# Side-chain swaps in a nanobody against a CotY/CotZ spore coat protein

The target was a CotY/CotZ family spore coat protein from Bacillaceae.

Target sequence: MGNRERDPLGCICFELEQVLYEQNQISGSEFQYVSNPFGMDTIPLILYHSSNCHKPFKASCFNNDNCLTSMFFRIEHLDLDTCCAVFSLLKPVDMDGCQVDCDDLYTLVKTGCCIKVDLSCIFAFTPLPPKIVNRALPIIEPKC

Starting nanobody, numbered sequentially along the chain: EVQLVESGGGLVQAGGSLRLSCVASGIIFEDAPLAWYRQPPGNERDWVATIIGKLKIYADSVKGRFTVSRDNAKNTLYLQMNSLEPEDTATYYCWDYLNRIWGQGTLVTVSS

A model of the two together, with the target as the first chain:
């Protein structure tokens, strides 16, 4: 049964703790399994804000080069006492390495661009396959 | 209450095509994040394709041969499979990310 042990606000918080745990386990499995290469250290997430259950939450952060906007996240840290989490944004790119919003998505690129989110405002999340993170581009040199 | 029902599987010769359907009920289908997975005989389920709104992404093994799409009016997710290879033999499942529900699966067998 789902976890409703007197923690209705904590459902997302506890489930994301499990995601963080599983993500850390796949990161530590590089001992001898070739099946967990560089792109297997991330469980990409889509988050849904409580006021709009049909549209993914999008966030922006600024880094040295430009403003990054994305609906794809990697959980970096979770504080169970406050139910606040730090997410880094994952940059969606096409086969040429250029950022895309829809259509032609090829891979998600890890960034160091982080945001902090109050999970009480998140009603749902969708984990995506780790295989889509840091896929090798099919070209020798990215056009972007 | 939430149900996903796959259909369209069958036996096909290598190089052939099939279109799988997944009819959803009990969900808010428009723009819903959905996926196709497959389970080859004796192996674990493996990701095939994901559709989120208009966004589509494919596993390397099927890119260029398979196309995922949806018809919101019919609450139906599709997988068009072209240039089928014997390695595509598997039971194909649709997956609803938000409700965490699998369909029952539809078997695709590709003969050489």
């Amino acid at each position: 049964m789902g976890n409703r042990e007197r923690d209705p606000l904590g459902c997302i918080c506890f489930e994301l703790e499990q995601v963080l745990y599983e993500q850390n386990q796949i990161s530590g499995s590089e001992f001898q399994y070739v099946s967990n290469p560089f792109g297997m250290d991330t469980i990409p997430l889509i988050l849904y804000h409580s006021s709009n259950c049909h549209k993914p939450f999008k966030a922006s952060c600024f880094n040295n080069d430009n403003c990054l906007t994305s609906m794809f996240f990697r959980i970096e840290h979770l504080d169970l006492d406050t139910c606040c989490a730090v997410f880094s944004l994952l940059k969606p790119v096409d086969m040429d390495g250029c950022q895309v919003d829809c259509d032609d998505l090829y891979t998600l690129v890890k960034t160091g661009c982080c945001i902090k989110v109050d999970l009480s405002c998140i009603f749902a999340f969708t984990p995506l396959p780790p295989k889509i993170v840091n896929r090798a581009l099919p070209i020798i040199e990215p056009k972007c | 209450e939430v149900q996903l029902v796959e259909s369209g599987g069958g036996l096909v010769q290598a190089g052939g095509s099939l279109r799988l359907s997944c009819v959803a009920s009990g969900i808010i289908f428009e723009d819903a994040p959905l996926a196709w997975y497959r389970q080859p005989p004796g192996n674990e389920r493996d990701w095939v394709a994901t559709i989120i709104g208009k966004l589509k992404i494919y596993a390397d093994s099927v890119k260029g041969r398979f196309t995922v799409s949806r018809d919101n009016a019919k609450n139906t997710l599709y997988l068009q499979m072209n240039s089928l290879e014997p390695e595509d033999t598997a039971t194909y499942y649709c997956w609803d990310y938000l409700n965490r529900i699998w369909g029952q699966g539809t078997l695709v067998t590709v003969s050489s």

All structures and outcomes here were computed predictions, and none was checked by experiment.

## Round 1: L55->H

With L55->H in CDR2, the modelled interface improved, and this design became the incumbent. Leucine had rested against target M71, F72, C102 and L105. Histidine kept all but C102, reached target V100 and D101, and hydrogen-bonded to the D101 backbone. Its ring probably suited the site by combining a flat packing surface with a polar edge. The gain came despite a lost salt bridge between binder R100 and target E15.

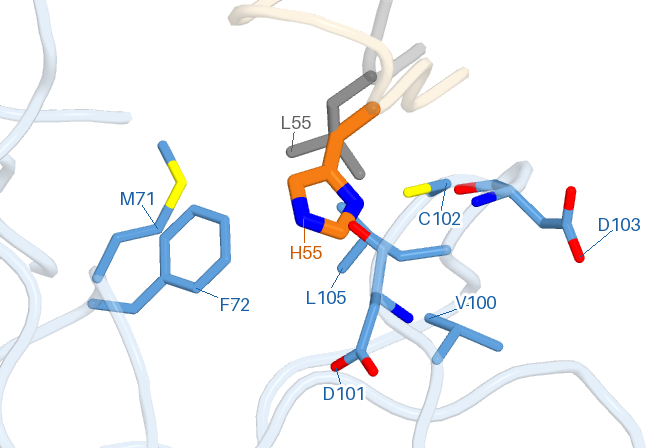
L55->H beside target M71, F72, D101 and L105, with the old side chain in gray, the new one in orange and target residues in blue. Each close-up shows one of several predicted models, with close polar atoms joined by dashes; only those that persist from model to model count as bonds in the text.

## Round 2: A59->D

The CDR2 swap A59->D was favored by the calculation and carried forward alongside H55. Alanine had only grazed target R135, whereas aspartate formed a salt bridge with target K131. Binder D46 lost its own bridge to that lysine, so the benefit may have come from a better-placed charge partner.

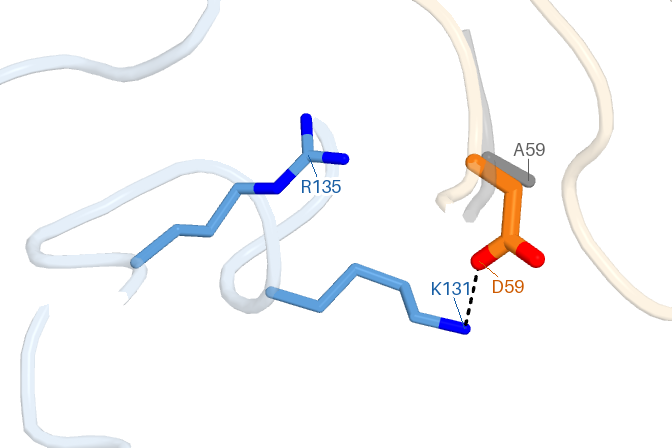
A59->D with target K131 and R135.

## Round 3: P33->V

P33->V in CDR1 scored far below the incumbent. Proline had sat against target I46, while valine made only glancing contact with target I46, Y48, T126 and L128. Binder L98 also lost target T126, and new contacts elsewhere did not compensate. Proline restricts the backbone, so it may have held the loop in a shape that fitted this surface.

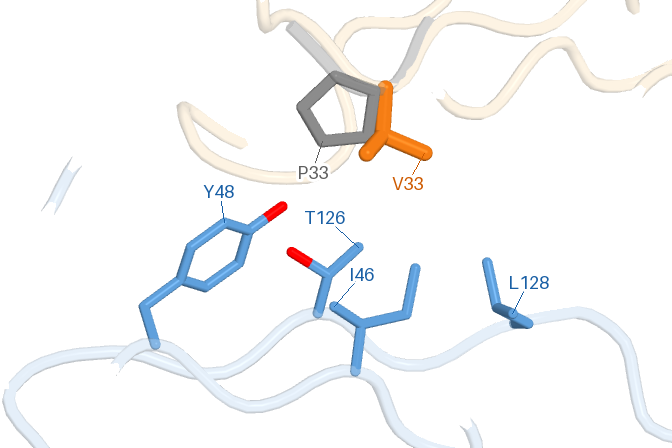
P33->V among target I46, Y48, T126 and L128.

## Round 4: K56->R

K56->R in CDR2 left the predicted affinity essentially unchanged and was not kept. Both residues made a backbone-to-backbone hydrogen bond with target L105. Arginine also lay against target D104 and formed a salt bridge with it, and binder R100 regained target E15. These additions brought no clear benefit, perhaps because exposed charges give up favorable interactions with water when they pair.

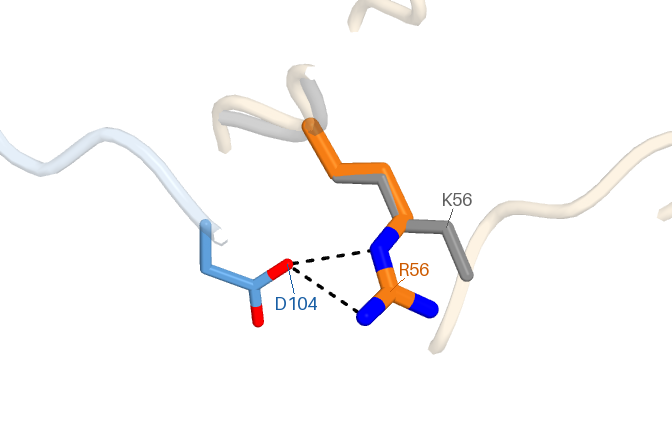
K56->R next to target D104.

## Round 5: Y97->Q

The design carrying Y97->Q in CDR3 was expected to be a much weaker binder. Tyrosine had covered target T126 and L128, but the glutamine variant could not be placed reliably on the target. A flexible polar amide was plausibly a poor substitute for a ring on this partly nonpolar patch.

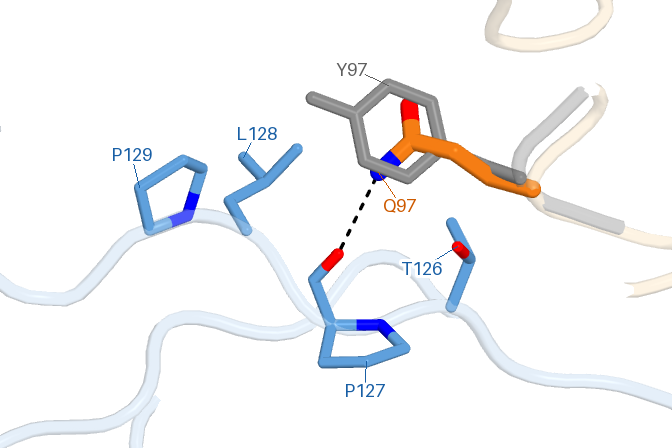
Y97->Q near target T126, P127, L128 and P129.

## Round 6: Y97->D

Y97->D was strongly disfavored by the calculation. No dependable complex emerged to show what replaced the tyrosine's contacts with target T126 and L128. Aspartate is short and costly to remove from water, so the result, like that for glutamine, suggested a need for nonpolar surface here.

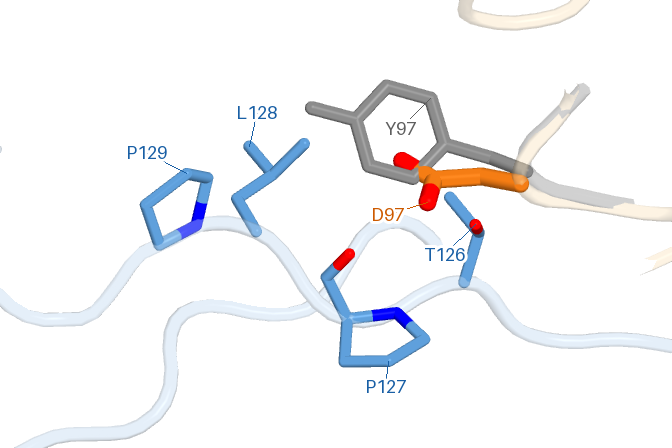
Y97->D beside the target stretch from T126 to P129.

## Round 7: P33->V/D59->A/Y97->Q

Together, P33->V/D59->A/Y97->Q scored far below the incumbent. The original residues had touched target I46, bridged to K131 and covered T126 and L128, respectively, and the variant's binding geometry was uncertain. Each swap had been the less favored option in a single comparison, so the outcome was consistent with earlier rounds, although their shares could not be separated.

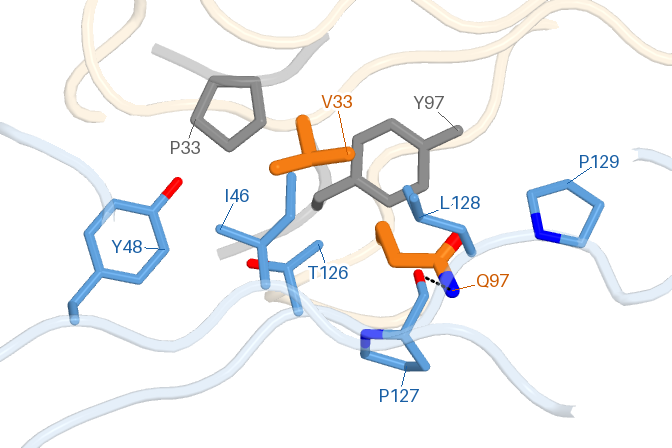
Y97->Q and P33->V with target I46, Y48, T126 and L128.

## Round 8: H55->I/Y97->E/L98->F

Under H55->I/Y97->E/L98->F, the modelled interface deteriorated sharply. Isoleucine met target M71, F72, C102 and L105 but lacked histidine's hydrogen bond to D101. Glutamate retained target T126 and lost L128, while phenylalanine kept target Y48 and traded T126 for A124. The backbone bond between binder K56 and target L105 also disappeared. Lost hydrogen bonds and a charge at position 97 were both plausible causes, but this round isolated neither.

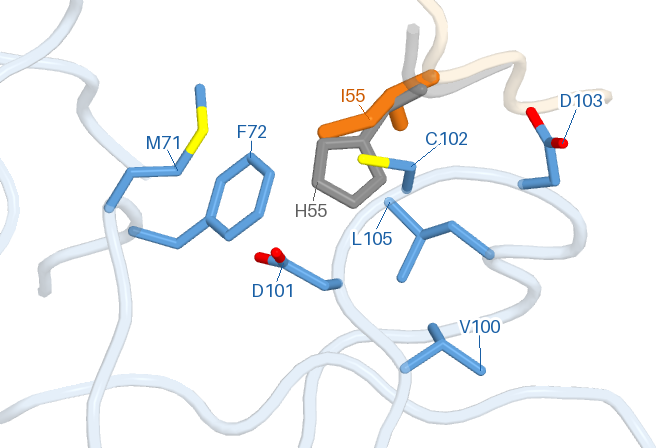
H55->I with target M71, F72, D101, C102 and L105.

## Round 9: I28->T

I28->T in CDR1 scored about level with the incumbent, which stayed in place. Isoleucine had leaned on target H54, and the smaller threonine hardly reached it. Binder R100 meanwhile recovered its salt bridge with target E15. Either the H54 contact mattered little or the two changes offset each other.

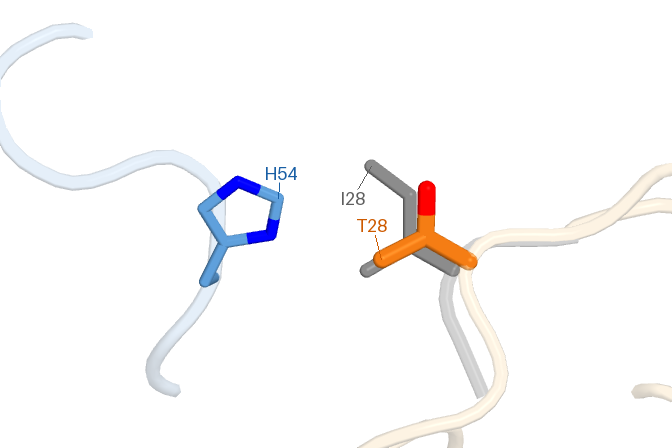
I28->T beside target H54.

## Round 10: H55->R

H55->R was expected to reduce affinity greatly. Histidine had nestled among target M71, F72, V100, D101 and L105, whereas the arginine variant had no trustworthy placement. Although acidic target residues lay nearby, a long, charged side chain probably fitted this largely hydrophobic pocket poorly.

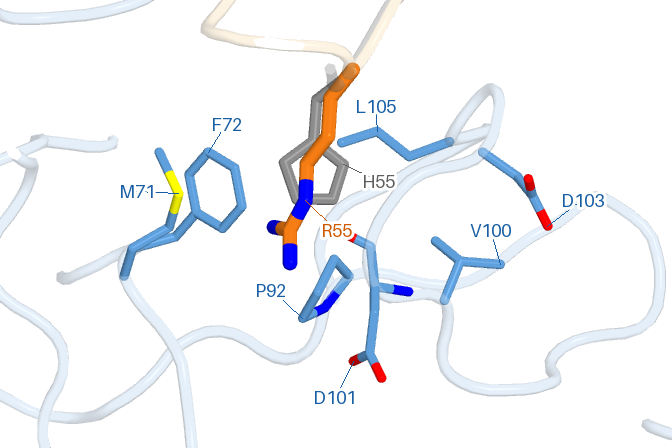
H55->R, overlaid on the earlier design's pose, with target M71, F72, V100, D101 and L105.

## Round 11: Y58->H/D59->Y/L98->I

The calculation heavily disfavored Y58->H/D59->Y/L98->I. In the incumbent, the Y58 backbone had hydrogen-bonded to target R135, D59 had paired with target K131, and L98 had contacted target Y48 and T126. The new contacts could not be determined. Tyrosine at 59 removed the charge needed for the salt bridge, but either of the other swaps could also have contributed.

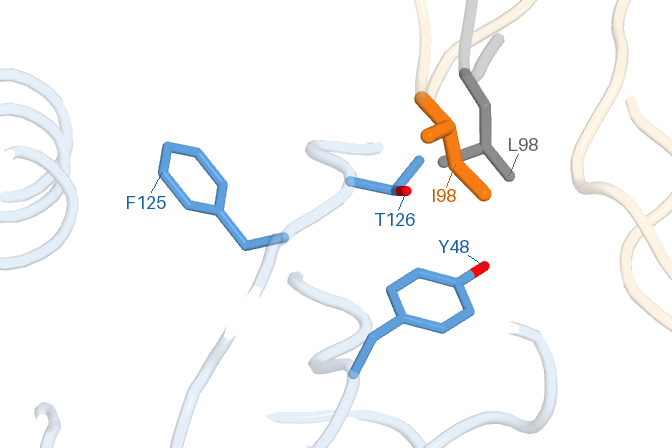
L98->I near target Y48, F125 and T126.

## Round 12: I57->S

I57->S in CDR2 gave a design predicted to be a far weaker binder. Isoleucine had lain against target L105 and I132, both aliphatic, and with serine the model found no convincing arrangement. A small hydroxyl-bearing side chain would cover little of that patch, which suggested that hydrophobic bulk at 57 was important.

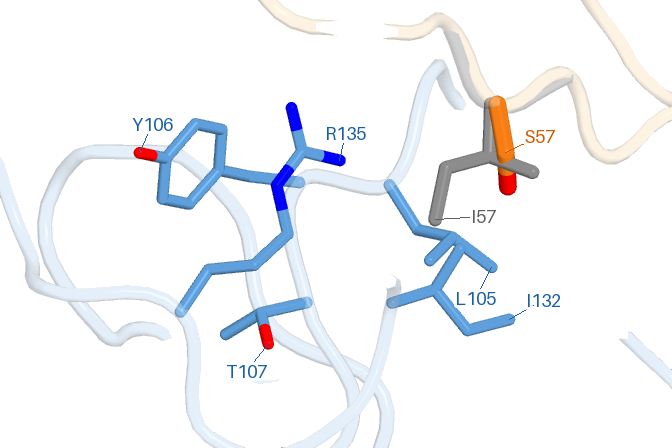
I57->S, superimposed on the earlier design's pose, with target L105, Y106 and I132.

## Round 13: H55->I

On its own, H55->I scored far below the incumbent. Isoleucine kept target M71, F72 and L105 and added C102, but gave up V100 and D101, including the hydrogen bond. As in round 8, binder K56 lost its backbone bond to target L105, and binder I52 lost target M71. Branching close to the backbone may have disturbed the fit of the loop. This swap was thus sufficient for a large drop, though that did not clear its partners in round 8.

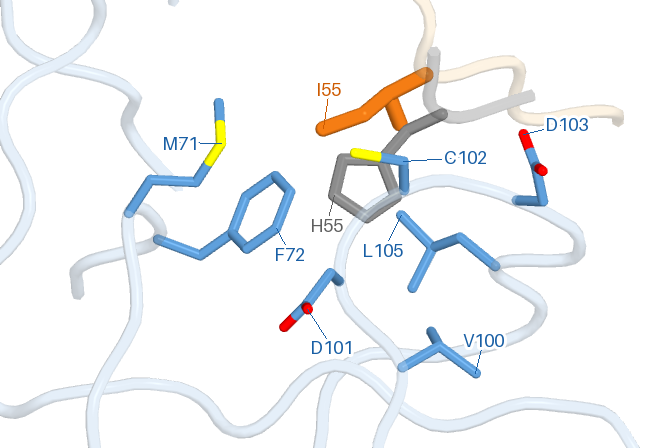
H55->I among target M71, F72, V100, D101, C102 and L105.

## Round 14: I52->M/Y58->W/Y97->D

A large reduction in affinity was predicted for I52->M/Y58->W/Y97->D. Binder I52 had contacted target I46, M71 and L128, while the two tyrosines had engaged target R135 and the T126 and L128 patch. The variant's position was too uncertain for its contacts to be read. Y97->D had been very damaging alone, so little could be learned about the other two swaps.

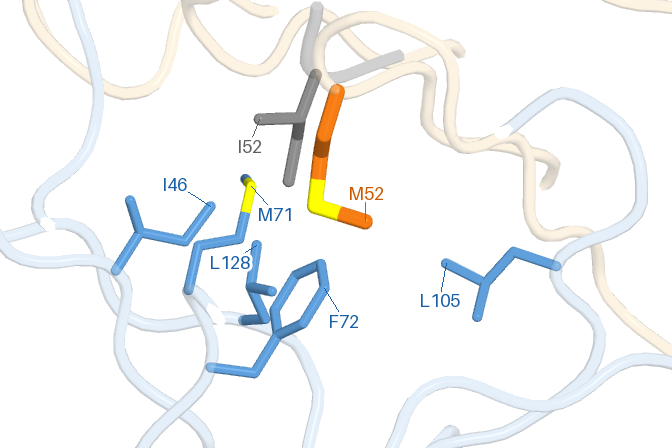
I52->M with target I46, M71, F72 and L128.

## Round 15: K56->R/I57->F/Y97->Q

K56->R/I57->F/Y97->Q was disfavored by a wide margin in the calculation. The replaced residues had engaged target L105, I132, T126 and L128, and no reliable structure showed what became of those contacts. Singly, K56->R had been neutral and Y97->Q very costly. Glutamine could therefore have explained the drop, leaving the effect of phenylalanine at 57 unknown.

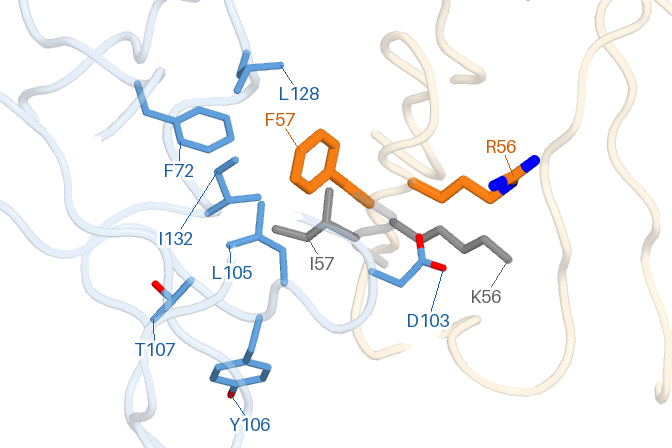
I57->F and K56->R near target D103, L105, Y106 and I132.

## Round 16: H55->M/K56->R/Y97->P

H55->M/K56->R/Y97->P was expected to enhance affinity, and all three swaps joined D59 in the new incumbent. Methionine lay against target M71, F72 and C102, without histidine's hydrogen bond. Arginine kept the backbone bond to target L105 and engaged target D104 through packing, a salt bridge and a backbone hydrogen bond. Proline met target P127 in place of T126 and L128. Elsewhere, binder P33 gained target T126, binder I52 moved from target M71 to F72, and binder R100 paired again with target E15.

Unbranched, flexible methionine may have fitted where isoleucine had not. Proline offered a nonpolar ring, unlike the polar replacements at 97, and may also have stiffened CDR3. No single swap could take the credit, since arginine alone had changed little and the other two were never tried separately.

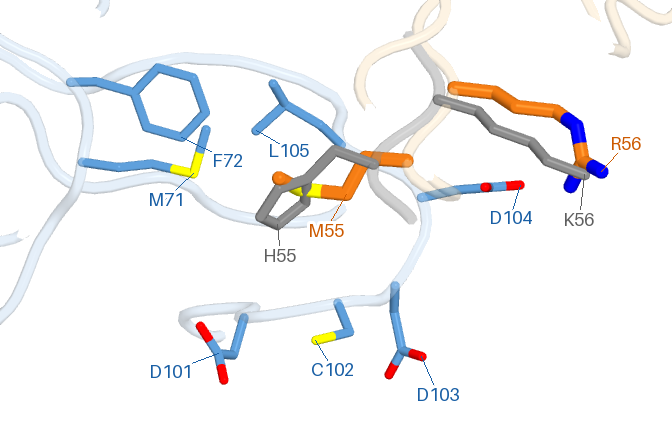
H55->M and K56->R with target M71, F72, C102, D104 and L105.

## Round 17: I52->V

After I52->V in CDR2, the modelled interface deteriorated severely. Isoleucine had spanned target I46, F72 and L128. Valine, one carbon smaller, kept I46 and touched target M71 but lost the other two. Binder R56 also lost its backbone hydrogen bond to target D104, and binder I57 lost target Y106. The extra reach of isoleucine apparently helped to fill this hydrophobic site and seat the rest of the loop.

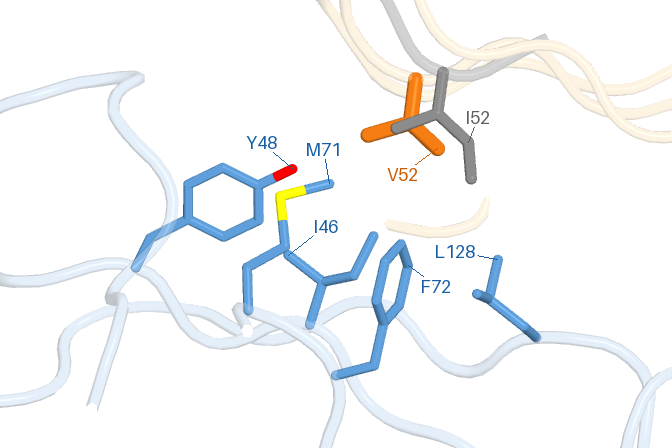
I52->V among target I46, M71, F72 and L128.

## Round 18: L98->P

L98->P in CDR3 scored far below the incumbent. Leucine had rested on target Y48, whereas proline contacted target T126 instead. In CDR2, I52 lost target F72, and M55 exchanged target M71 for L105. Proline probably lacked the reach to cover Y48, and its backbone constraint may have shifted the binder, even though the same residue had been accommodated next door.

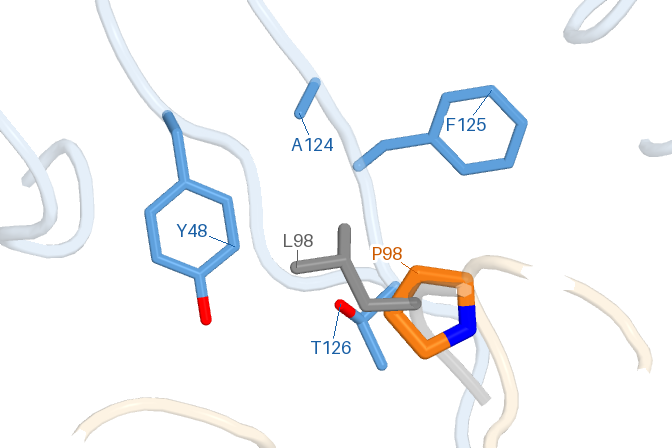
L98->P beside target Y48, A124, F125 and T126.

## The final design: L55->M/K56->R/A59->D/Y97->P

The best design overall came from round 16 and was expected to be a much stronger binder than the starting nanobody.

Final sequence: EVQLVESGGGLVQAGGSLRLSCVASGIIFEDAPLAWYRQPPGNERDWVATIIGKMRIYDDSVKGRFTVSRDNAKNTLYLQMNSLEPEDTATYYCWDPLNRIWGQGTLVTVSS

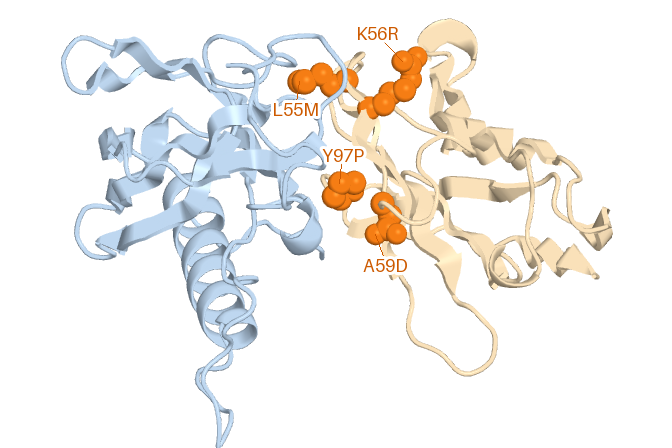
The whole final complex, with the target in pale blue, the binder in pale orange and side chains that differ from the start as orange spheres.

## What the predictions favored against this target

The predictions favored a closely fitted hydrophobic center in CDR2. Binder I52 covered target I46, F72 and L128, binder I57 covered target L105, Y106 and I132, and the smaller replacement tried at each was very costly. At binder position 55, facing target M71 and F72, histidine was preferred to leucine, and methionine served in combination with R56 and P97.

Around that center, the favored design matched the target's charges, pairing binder D59 with K131, D60 with R135, R56 with D104 and R100 with E15. Of these, only D59 was shown to help through a single swap. Framework W47 also covered target P129, K131 and I132, but was never varied.

In the other loops, the calculation preferred proline at 33 against target I46, leucine at 98 against target Y48, and a ring at 97 along target T126 to L128, either tyrosine or, with its accompanying swaps, proline. By these predictions, the binder residues to avoid were valine at 33 or 52, isoleucine or arginine at 55, serine at 57, glutamine or aspartate at 97, and proline at 98.